A nanobody loop against an arginine-rich helix and strand

A proline lying in a helix, with arginines on either side and a strand nearby, is the most distinctive residue of the site examined here. It belongs to the target, a mycothiol-dependent maleylpyruvate isomerase metal-binding domain-containing protein. The binder is a nanobody of 125 residues.

The target sequence is: MSSLARAERARLSGLLSAAGPDRPTLCAGWLTRDLVAHLVVREGRPDAAAGIRIRLLAGWTRRVQDRTAQRPYDRLVKSFRSGPPALSPFNLPGVDEAANLLEYFVHAEDVRRAVPFEPEPVAPELAETLWRRVPMAARFGETRPPVSLRLVRPDDREVTVRRHDRPVVTVTGEPGELVLFLFGRGAKAAVTVQGEPAAVAELAEVLPLPED

The starting nanobody is: QVQLVESGGGSVQAGGSLRLSCAASGSTSSIYAMGWFRQAPGKEREGVAALNTRSGSTYYADSVKGRFTVSLDNAKNTVYLQMNSLKPEDTALYYCAALDIDISYLLDEYAYQYWGQGTQVTVSA

Structure prediction before any mutation:
Amino acid sequence: MSSLARAERARLSGLLSAAGPDRPTLCAGWLTRDLVAHLVVREGRPDAAAGIRIRLLAGWTRRVQDRTAQRPYDRLVKSFRSGPPALSPFNLPGVDEAANLLEYFVHAEDVRRAVPFEPEPVAPELAETLWRRVPMAARFGETRPPVSLRLVRPDDREVTVRRHDRPVVTVTGEPGELVLFLFGRGAKAAVTVQGEPAAVAELAEVLPLPED
Amino acid sequence: QVQLVESGGGSVQAGGSLRLSCAASGSTSSIYAMGWFRQAPGKEREGVAALNTRSGSTYYADSVKGRFTVSLDNAKNTVYLQMNSLKPEDTALYYCAALDIDISYLLDEYAYQYWGQGTQVTVSA
């Protein structure tokens, strides 16, 4: 298991602990207690975790998460900090890193950026790992962007996700900011977006753009 | 729902050649690229060669340029890796992978969704 995923779990746990149960997050309708309940359920309740992706099970997932959120907050944070249960699919080598690193990174920023926040540098090892996950992040969107995306980092390395015969919109930012944009947190992401106005407007229908 | 089956691995002396095959089956219409990756003992898995199945464009790691050739037989949904002038440092477990999005960089293992079980290539000095 990668030390990066463990470090991000610890960072998210610390942010949740410091924030307390009733702080807003960037996840609409979720306070910090709802977010930690989601994390605990995701890792410890496979029956409820399935409803994150399966509509017929979403009511069950919400019910389990709502009940979990009623537990004492400090115990929920401690449970999450301790790591996935031994039999959880999230304890498999490689699976834990691939599924969890992006999840923990994005949710840590959901806590931080819901209130005024200071820029926080991303360590080079994490930045490179997040960069290598940009293609995976581009696939996680429920609606694939209706335009081609050219994703550019400050050192001019880039990845283009092509949509056949569609105009290109360029999104420039640090790897972590690009990941946040691709996961729908673009309103609070430090990225710049350039392209034909109609193409940018189409993109904005599915991925929030930075607020200026 | 793509299955990948590799074949053609084996042992060869340095300077020799091998040809790996990877047959794709299932929902193959979703595939935009197929690639070869390798992992030597004690090392991270690395991209070797890849091909965009729509444009035919090919991509190679610097360490194999001029020696390895990737090609596609569309009729059989099969990608090949012709490996010539093999060196002991080419010894590795070789994996076939398939990619279901159209991206500009095809040697990144984390872009690939479907993977074969791997076939061993051993190059003796």
């Amino acid at each position: 298991m990668s030390s990066l995923a463990r470090a991000e779990r610890a960072r998210l746990s610390g942010l949740l602990s410091a924030a307390g149960p009733d702080r807003p997050t960037l996840c609409a309708g979720w306070l910090t207690r709802d977010l930690v309940a989601h994390l605990v359920v995701r890792e410890g309740r496979p029956d409820a975790a399935a409803g994150i992706r399966i509509r017929l099970l979403a009511g069950w997932t919400r019910r389990v998460q709502d009940r979990t959120a009623q537990r004492p907050y400090d115990r929920l944070v401690k449970s999450f900090r301790s790591g996935p249960p031994a039999l959880s699919p999230f304890n498999l080598p490689g699976v834990d890193e691939a599924a969890n690193l992006l999840e923990y990174f994005v949710h840590a920023e959901d806590v931080r950026r819901a209130v005024p926040f200071e820029p926080e540098p991303v360590a080079p090892e994490l930045a490179e790992t997040l960069w290598r996950r940009v293609p995976m992040a581009a696939r996680f969107g429920e609606t694939r962007p209706p335009v081609s995306l050219r994703l550019v980092r400050p050192d001019d390395r880039e990845v283009t996700v092509r949509r056949h015969d569609r105009p290109v919109v360029t999104v420039t930012g640090e790897p972590g900011e690009l990941v946040l944009f691709l996961f729908g947190r673009g309103a609070k992401a430090a990225v710049t977006v350039q392209g034909e106005p109609a193409a940018v407007a189409e993109l904005a229908e599915v991925l929030p753009l930075p607020e200026d | 729902q793509v299955q990948l089956v590799e074949s053609g691995g084996g042992s060869v002396q340095a300077g020799g050649s091998l040809r790996l095959s990877c047959a794709a089956s299932g929902s193959t219409s979703s595939i935009y690229a197929m690639g070869w990756f390798r992992q030597a003992p004690g090392k991270e898995r690395e991209g070797v060669a890849a091909l965009n199945t729509r444009s035919g464009s090919t991509y190679y790691a610097d360490s194999v340029k001029g020696r390895f050739t990737v090609s596609l037989d569309n009729a059989k949904n099969t990608v090949y890796l012709q490996m010539n002038s093999l060196k002991p440092e080419d010894t590795a477990l070789y994996y076939c992978a398939a990619l279901d999005i159209d991206i500009s960089y095809l040697l990144d293992e984390y872009a690939y969704q479907y993977w074969g079980q791997g076939t061993q290539v051993t190059v003796s000095a």

Residues are numbered sequentially along each chain, not by an antibody convention. All structures and changes in binding are computed predictions, and none is a laboratory measurement. In the starting model, the nanobody's third hypervariable loop, CDR3, meets the target's helix around Pro135 and follows its strand from Thr160 toward Arg162. Each step makes substitutions in the running best, initially the starting design.

The first step makes Asp102Pro + Ile103Ala. Binder Asp102 forms a backbone hydrogen bond and a salt bridge with target Arg162, while Ile103 rests against target Pro135 and Val161. The predicted outcome, compared with the running best, is a loss. The variant cannot be placed reliably, so the cause must be inferred: proline lacks the amide hydrogen used in backbone pairing, and alanine fills less space than isoleucine.

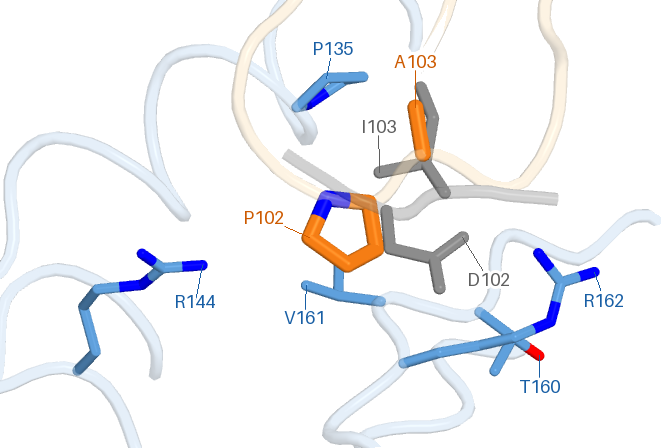
Asp102Pro + Ile103Ala overlaid on the earlier pose, with old side chains in gray, new ones in orange and target residues, including Pro135, Val161 and Arg162, in blue. Here and below, any dashes link polar atoms that lie close in one sampled model; the discussion ignores those that don't recur across predictions.

The second step, Asp102Arg + Ser104Asn + Asp108Glu, again alters the partner of Arg162. Ser104 hydrogen-bonds to the backbone of target Thr160, and Asp108 only grazes target Arg132 and Pro135. Adding these substitutions is expected to weaken binding. No dependable complex emerges. An arginine facing Arg162 could be repelled, although its effect cannot be separated from the others.

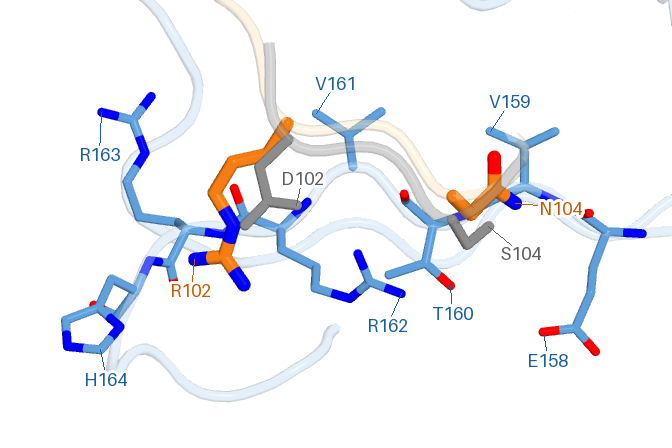
Asp102Arg + Ser104Asn overlaid on the earlier pose, beside target Thr160 and Arg162.

Asp102Tyr + Tyr110Lys replaces the same aspartate together with a tyrosine that lies against target Arg132 and Arg133. With this pair in place, the target is predicted to be engaged less well than by the running best. The geometry is uncertain, but removing an acid and adding a lysine plausibly suits an arginine-rich surface poorly.

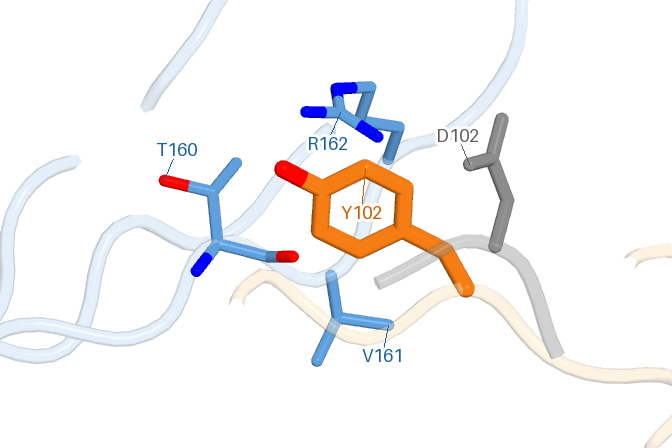
Asp102Tyr overlaid on the earlier pose, near target Thr160, Val161 and Arg162.

The fourth step makes Thr28Ile + Ala33Gly + Ser104Asp. The first two positions lie in CDR1 and have no lasting contact with the target, whereas Ser104 pairs with Thr160. The variant is predicted to bind better and becomes the running best. Asp104 keeps the hydrogen bonds to Thr160 and also contacts target Val159, although Arg162 loses its salt bridge to Asp102 and its hydrogen bond to Ile103. Added negative charge may suit this basic site, but the CDR1 changes could also contribute indirectly.

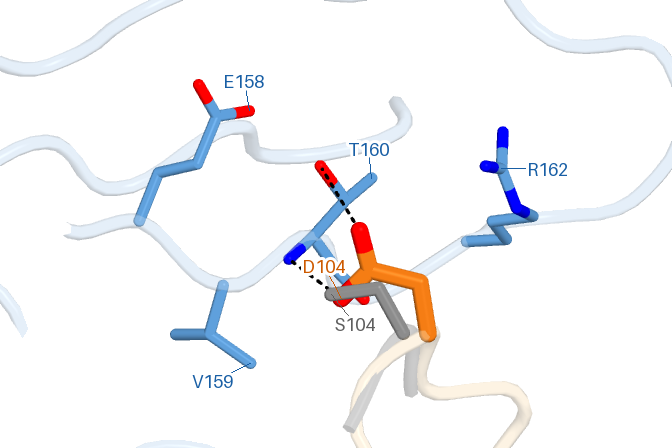
Ser104Asp beside target Glu158, Val159, Thr160 and Arg162.

Asp104Ser + Tyr110Asp is evaluated next. It restores serine opposite Thr160 and removes the tyrosine, which now hydrogen-bonds to Arg133 as well as lying along both helix arginines. The result is modelled as a much looser binder than the running best, with no well-defined placement. Either change may be responsible, but an acid near the arginines does not appear to compensate for what is removed.

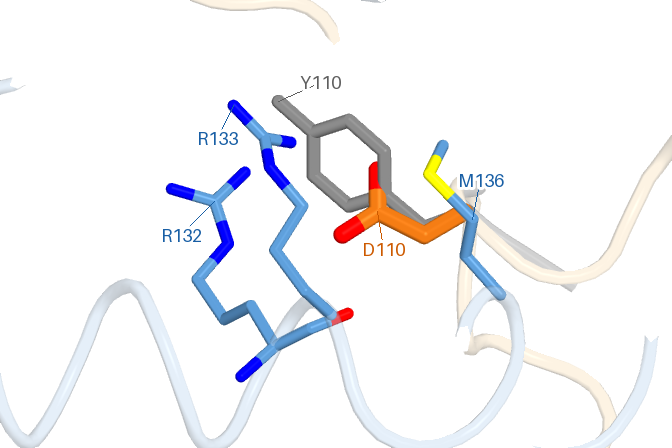
Tyr110Asp overlaid on the earlier pose, with target Arg132, Arg133 and Met136.

Ile103Gln + Asp108Tyr + Ala111Gln alters three binder residues around target Pro135. Ile103 also touches Val159 and Val161, Asp108 skims the helix, and the backbone of Ala111 hydrogen-bonds to target Arg139. It seems from the prediction that this variant binds far less strongly than the running best. Its orientation is unresolved. Glutamine may be too polar for the proline and valines, and the larger residues at 108 and 111 may crowd the helix.

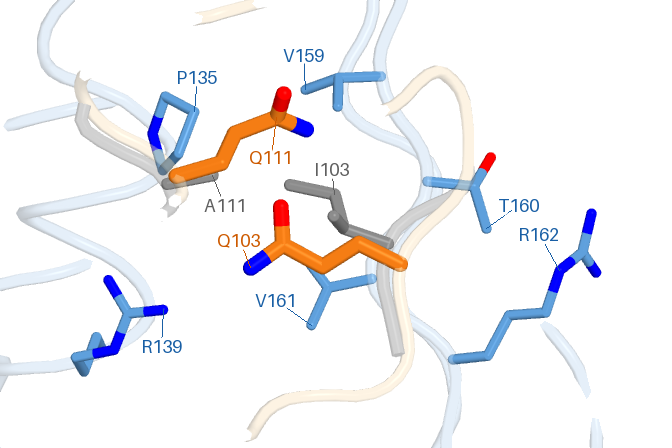
Ile103Gln + Ala111Gln overlaid on the earlier pose, around target Pro135, Arg139 and Val161.

In the seventh step, Glu109His + Tyr110Asn changes a glutamate with no persistent contact and the tyrosine that covers Arg132 and Arg133. Against the running best, the computed outcome is a large loss. No trustworthy arrangement is found, perhaps because the binder gives up both an aromatic surface and a negative charge near these arginines.

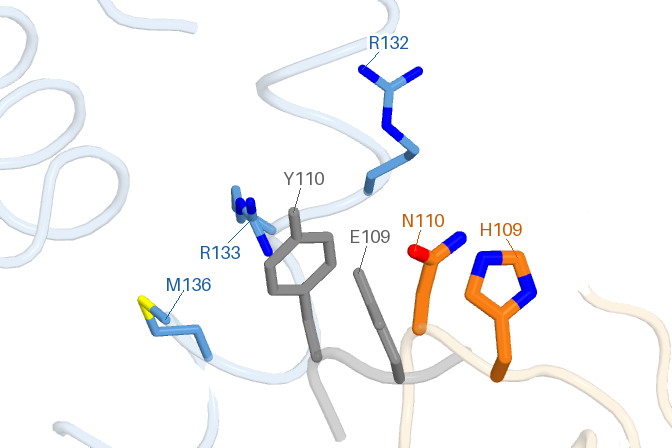
Glu109His + Tyr110Asn near target Arg132, Arg133 and Met136.

Arg54Val changes a CDR2 residue that just brushes target His164. Adding it should leave predicted binding about the same. The valine makes no stable contact, which suggests that the position is peripheral, and the substitution is not carried forward.

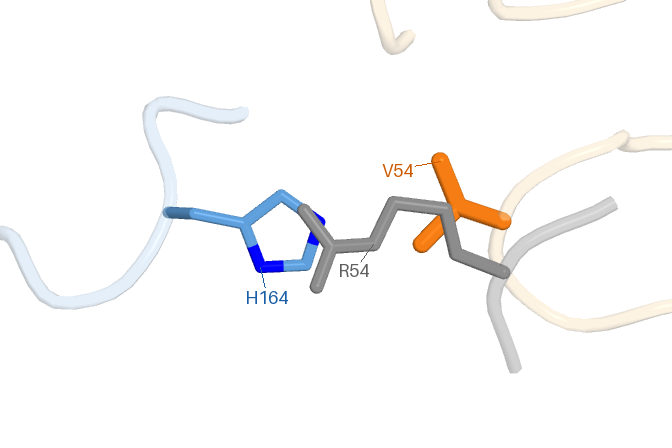
Arg54Val shown with target His164.

Ile101Glu replaces a CDR3 side chain that leans on target Arg139. With glutamate in place, the modelled target is engaged far worse than by the running best, and no reliable complex remains. A salt bridge might have seemed likely, but the result suggests that this position needs nonpolar bulk, either for the interface or for the shape of the loop.

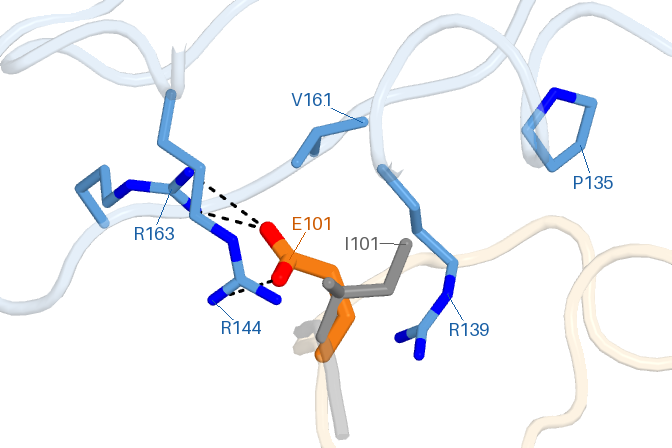
Ile101Glu among target Pro135, Arg139, Arg144 and Val161.

The tenth step, Asp108Asn, turns an acid in glancing contact with Arg132 and Pro135 into an amide of similar size. The variant is predicted to bind far better and becomes the running best. Asn108 hydrogen-bonds to the backbone of Arg132, and binder Tyr105 now settles against target Trp131. The likely explanation is that asparagine can donate a hydrogen bond to a backbone carbonyl, which a charged aspartate cannot, and so seats the loop on the helix.

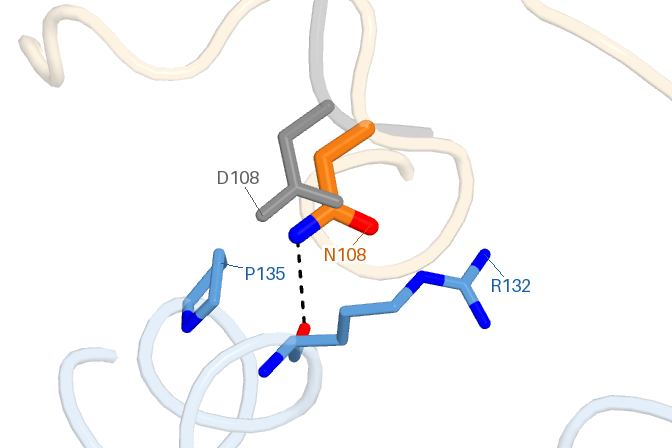
Asp108Asn beside target Arg132 and Pro135.

The next pair evaluated is Tyr110His + Ala111Leu. Tyr110 here contacts target Ala98, Arg132, Arg133 and Met136, while Ala111 sits on Pro135 and bonds through its backbone to Arg139. The resulting nanobody is expected to be a much looser binder than the running best. Its contacts cannot be assigned, but histidine offers a smaller ring, and leucine may be too large for the space over Pro135.

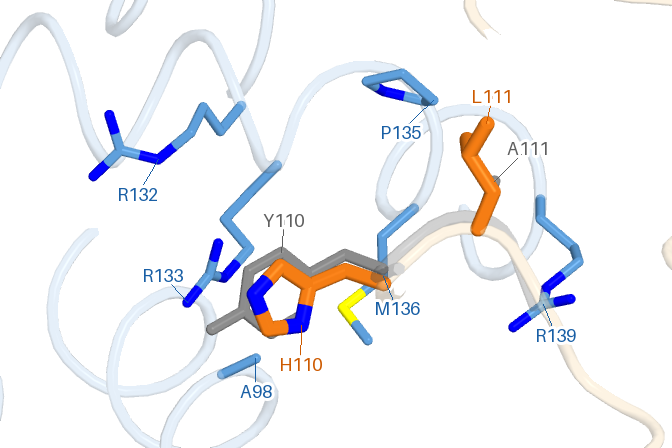
Tyr110His + Ala111Leu with target Arg132, Arg133, Pro135, Met136 and Arg139.

Leu99Ser + Ala111Ser changes the same alanine over Pro135, along with a CDR3 leucine that has no sustained target contact. In the model, this variant seems to bind more strongly than the running best, and both substitutions are kept. Ser111 still touches Pro135 but lacks the backbone bond to Arg139, and Ser99 gains no steady partner. The contacts do not explain the improvement.

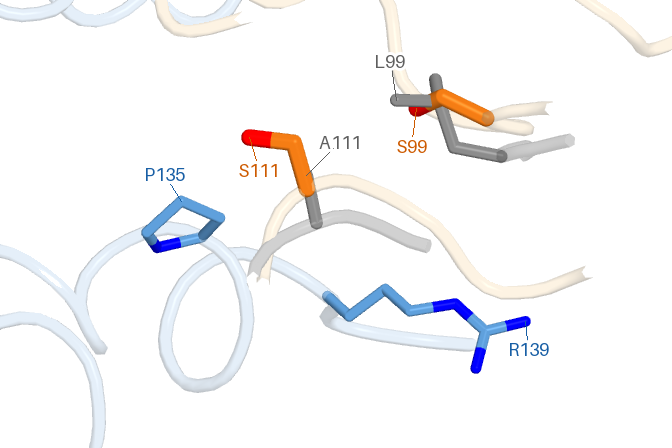
Leu99Ser + Ala111Ser shown with target Pro135 and Arg139.

The thirteenth step makes Asp102Tyr + Tyr105Trp + Asn108Glu. Asp102 pairs with the backbone of Arg162, Tyr105 nestles among target Trp131, Arg132, Pro135 and Val159, and Asn108 bonds to the backbone of Arg132. The predicted outcome relative to the running best is a large loss, with no credible placement. Glutamate cannot donate the hydrogen bond that asparagine does, which is one plausible cause among the three changes.

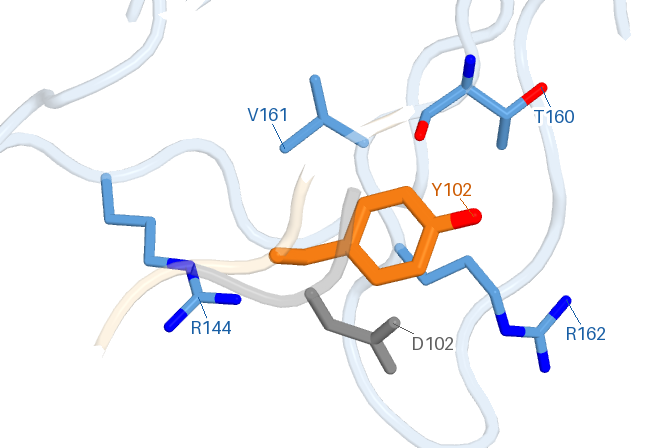
Asp102Tyr overlaid on the earlier pose, near target Arg144, Val161 and Arg162.

Asp102Glu + Tyr105Trp lengthens the acid beside Arg162 and again enlarges the ring beside Trp131. Adding this pair should make little difference to computed binding, and the running best is unchanged. Both new residues keep their predecessors' contacts, though Ser111 no longer touches Pro135. Since tryptophan is tolerated here, the preceding loss more probably arises from Asp102Tyr, Asn108Glu or both.

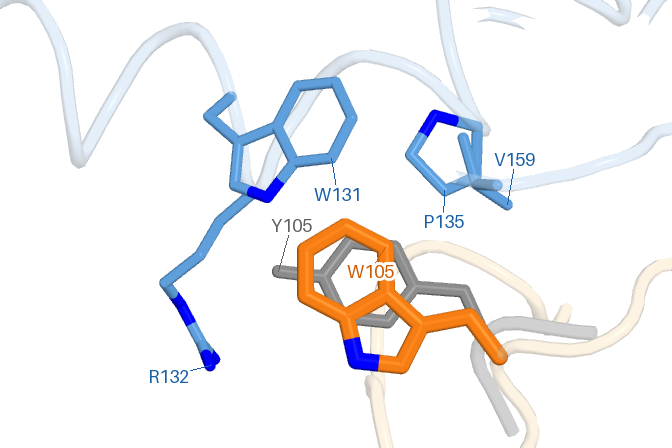
Tyr105Trp among target Trp131, Arg132, Pro135 and Val159.

Asn108Trp + Tyr110Glu + Ser111Glu replaces the residues that respectively bond to the Arg132 backbone, cover Arg132, Arg133 and Met136, and rest on Pro135. With these in place, predicted engagement of the target is far poorer than for the running best. The model offers no firm geometry, but extra negative charge apparently cannot replace a close fit to the helix.

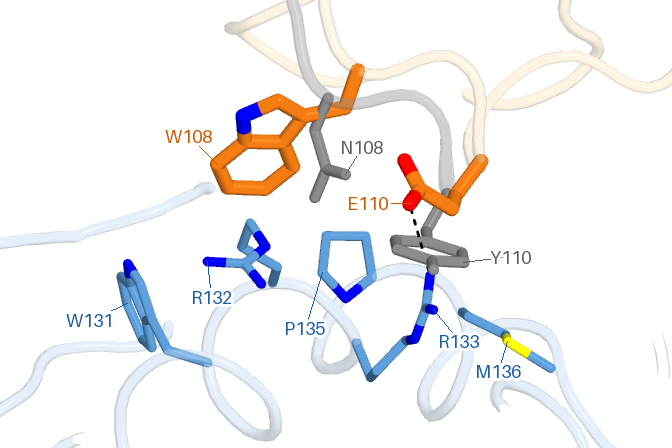
Asn108Trp + Tyr110Glu along target Trp131, Arg132, Arg133, Pro135 and Met136.

Tyr105Phe + Tyr110Thr removes the hydroxyl from the tyrosine beside Trp131 and the ring from the position bonded to Arg133. The variant is predicted to bind worse. Phe105 retains Trp131, Pro135 and Val159 but loses Arg132, while Thr110 touches Arg133 and Met136 and hydrogen-bonds to the Arg132 backbone. Asn108 gains packing against Arg132, but binder Glu109 loses a salt bridge that it makes to this arginine in the running best. A poorer hold on the arginine side chains may account for the decline.

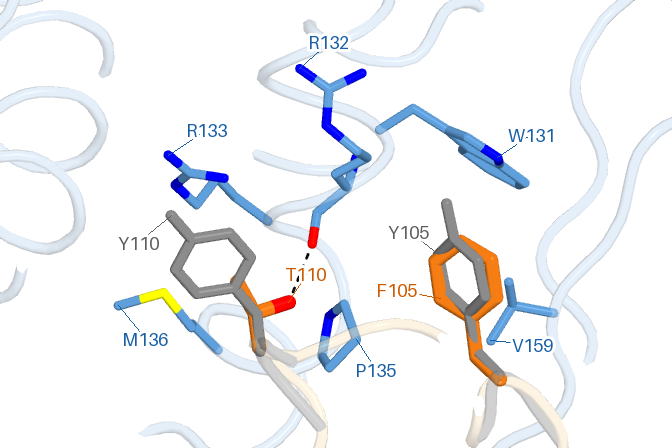
Tyr105Phe + Tyr110Thr with target Trp131, Arg132, Arg133, Met136 and Val159.

The seventeenth step evaluates Tyr105Asn + Tyr110Asn, exchanging both rings that lie on the helix for small amides. The result is computed to be a much looser binder than the running best. Asn105 merely grazes target Glu158, and Asn110 makes only a hydrogen bond to the Arg132 backbone. The Glu109 salt bridge and the contact of Ser111 with Pro135 also disappear, suggesting that the rings help to position their neighbours.

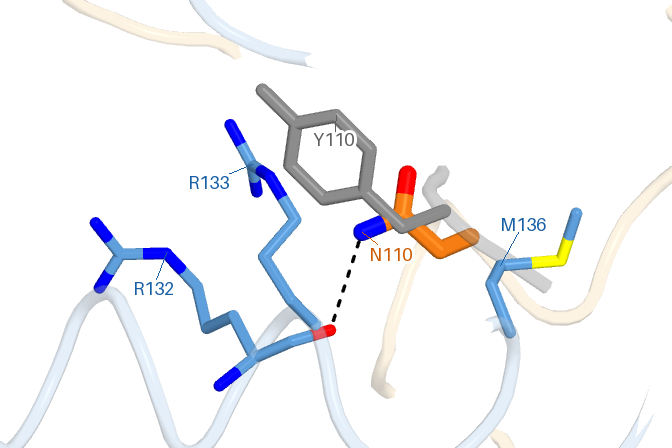
Tyr110Asn beside target Arg132, Arg133 and Met136.

The best design overall comes from the twelfth step and carries Thr28Ile + Ala33Gly + Leu99Ser + Ser104Asp + Asp108Asn + Ala111Ser. It is predicted to bind far better than the starting nanobody, and its interface is modelled with confidence.

Its sequence is: QVQLVESGGGSVQAGGSLRLSCAASGSISSIYGMGWFRQAPGKEREGVAALNTRSGSTYYADSVKGRFTVSLDNAKNTVYLQMNSLKPEDTALYYCAASDIDIDYLLNEYSYQYWGQGTQVTVSA

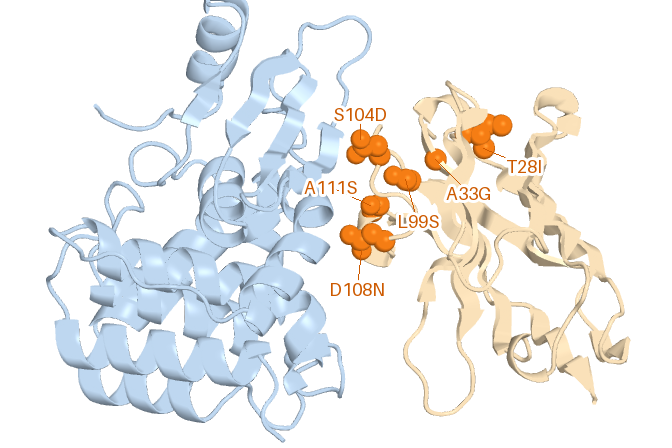
The whole final complex, with the target in pale blue, the binder in pale orange and side chains that differ from the start as orange spheres.

The predictions favor a CDR3 that grips the target's strand and helix together. Along the strand, binder positions 102 and 104 pair with the backbones of Arg162 and Thr160, and acidic residues suit both. Ile101 and Ile103 supply nonpolar bulk at target Pro135, with Ile103 also covering Val159 and Val161. On the helix, the models favor a large aromatic residue at 105 against Trp131, a tyrosine at 110 across Arg132, Arg133 and Met136, and a small residue at 111 over Pro135. At the margins, binder Asp100 and Glu109 form salt bridges with target Arg139 and Arg132, respectively.

The clearest preferences, because single substitutions isolate them, are for asparagine over aspartate at 108 and isoleucine over glutamate at 101. Combined substitutions also argue against replacing Tyr110, enlarging residue 111, or putting proline, arginine or tyrosine at 102. Despite the many arginines, the predictions discourage adding acids wherever the target presents a nonpolar surface or a backbone carbonyl.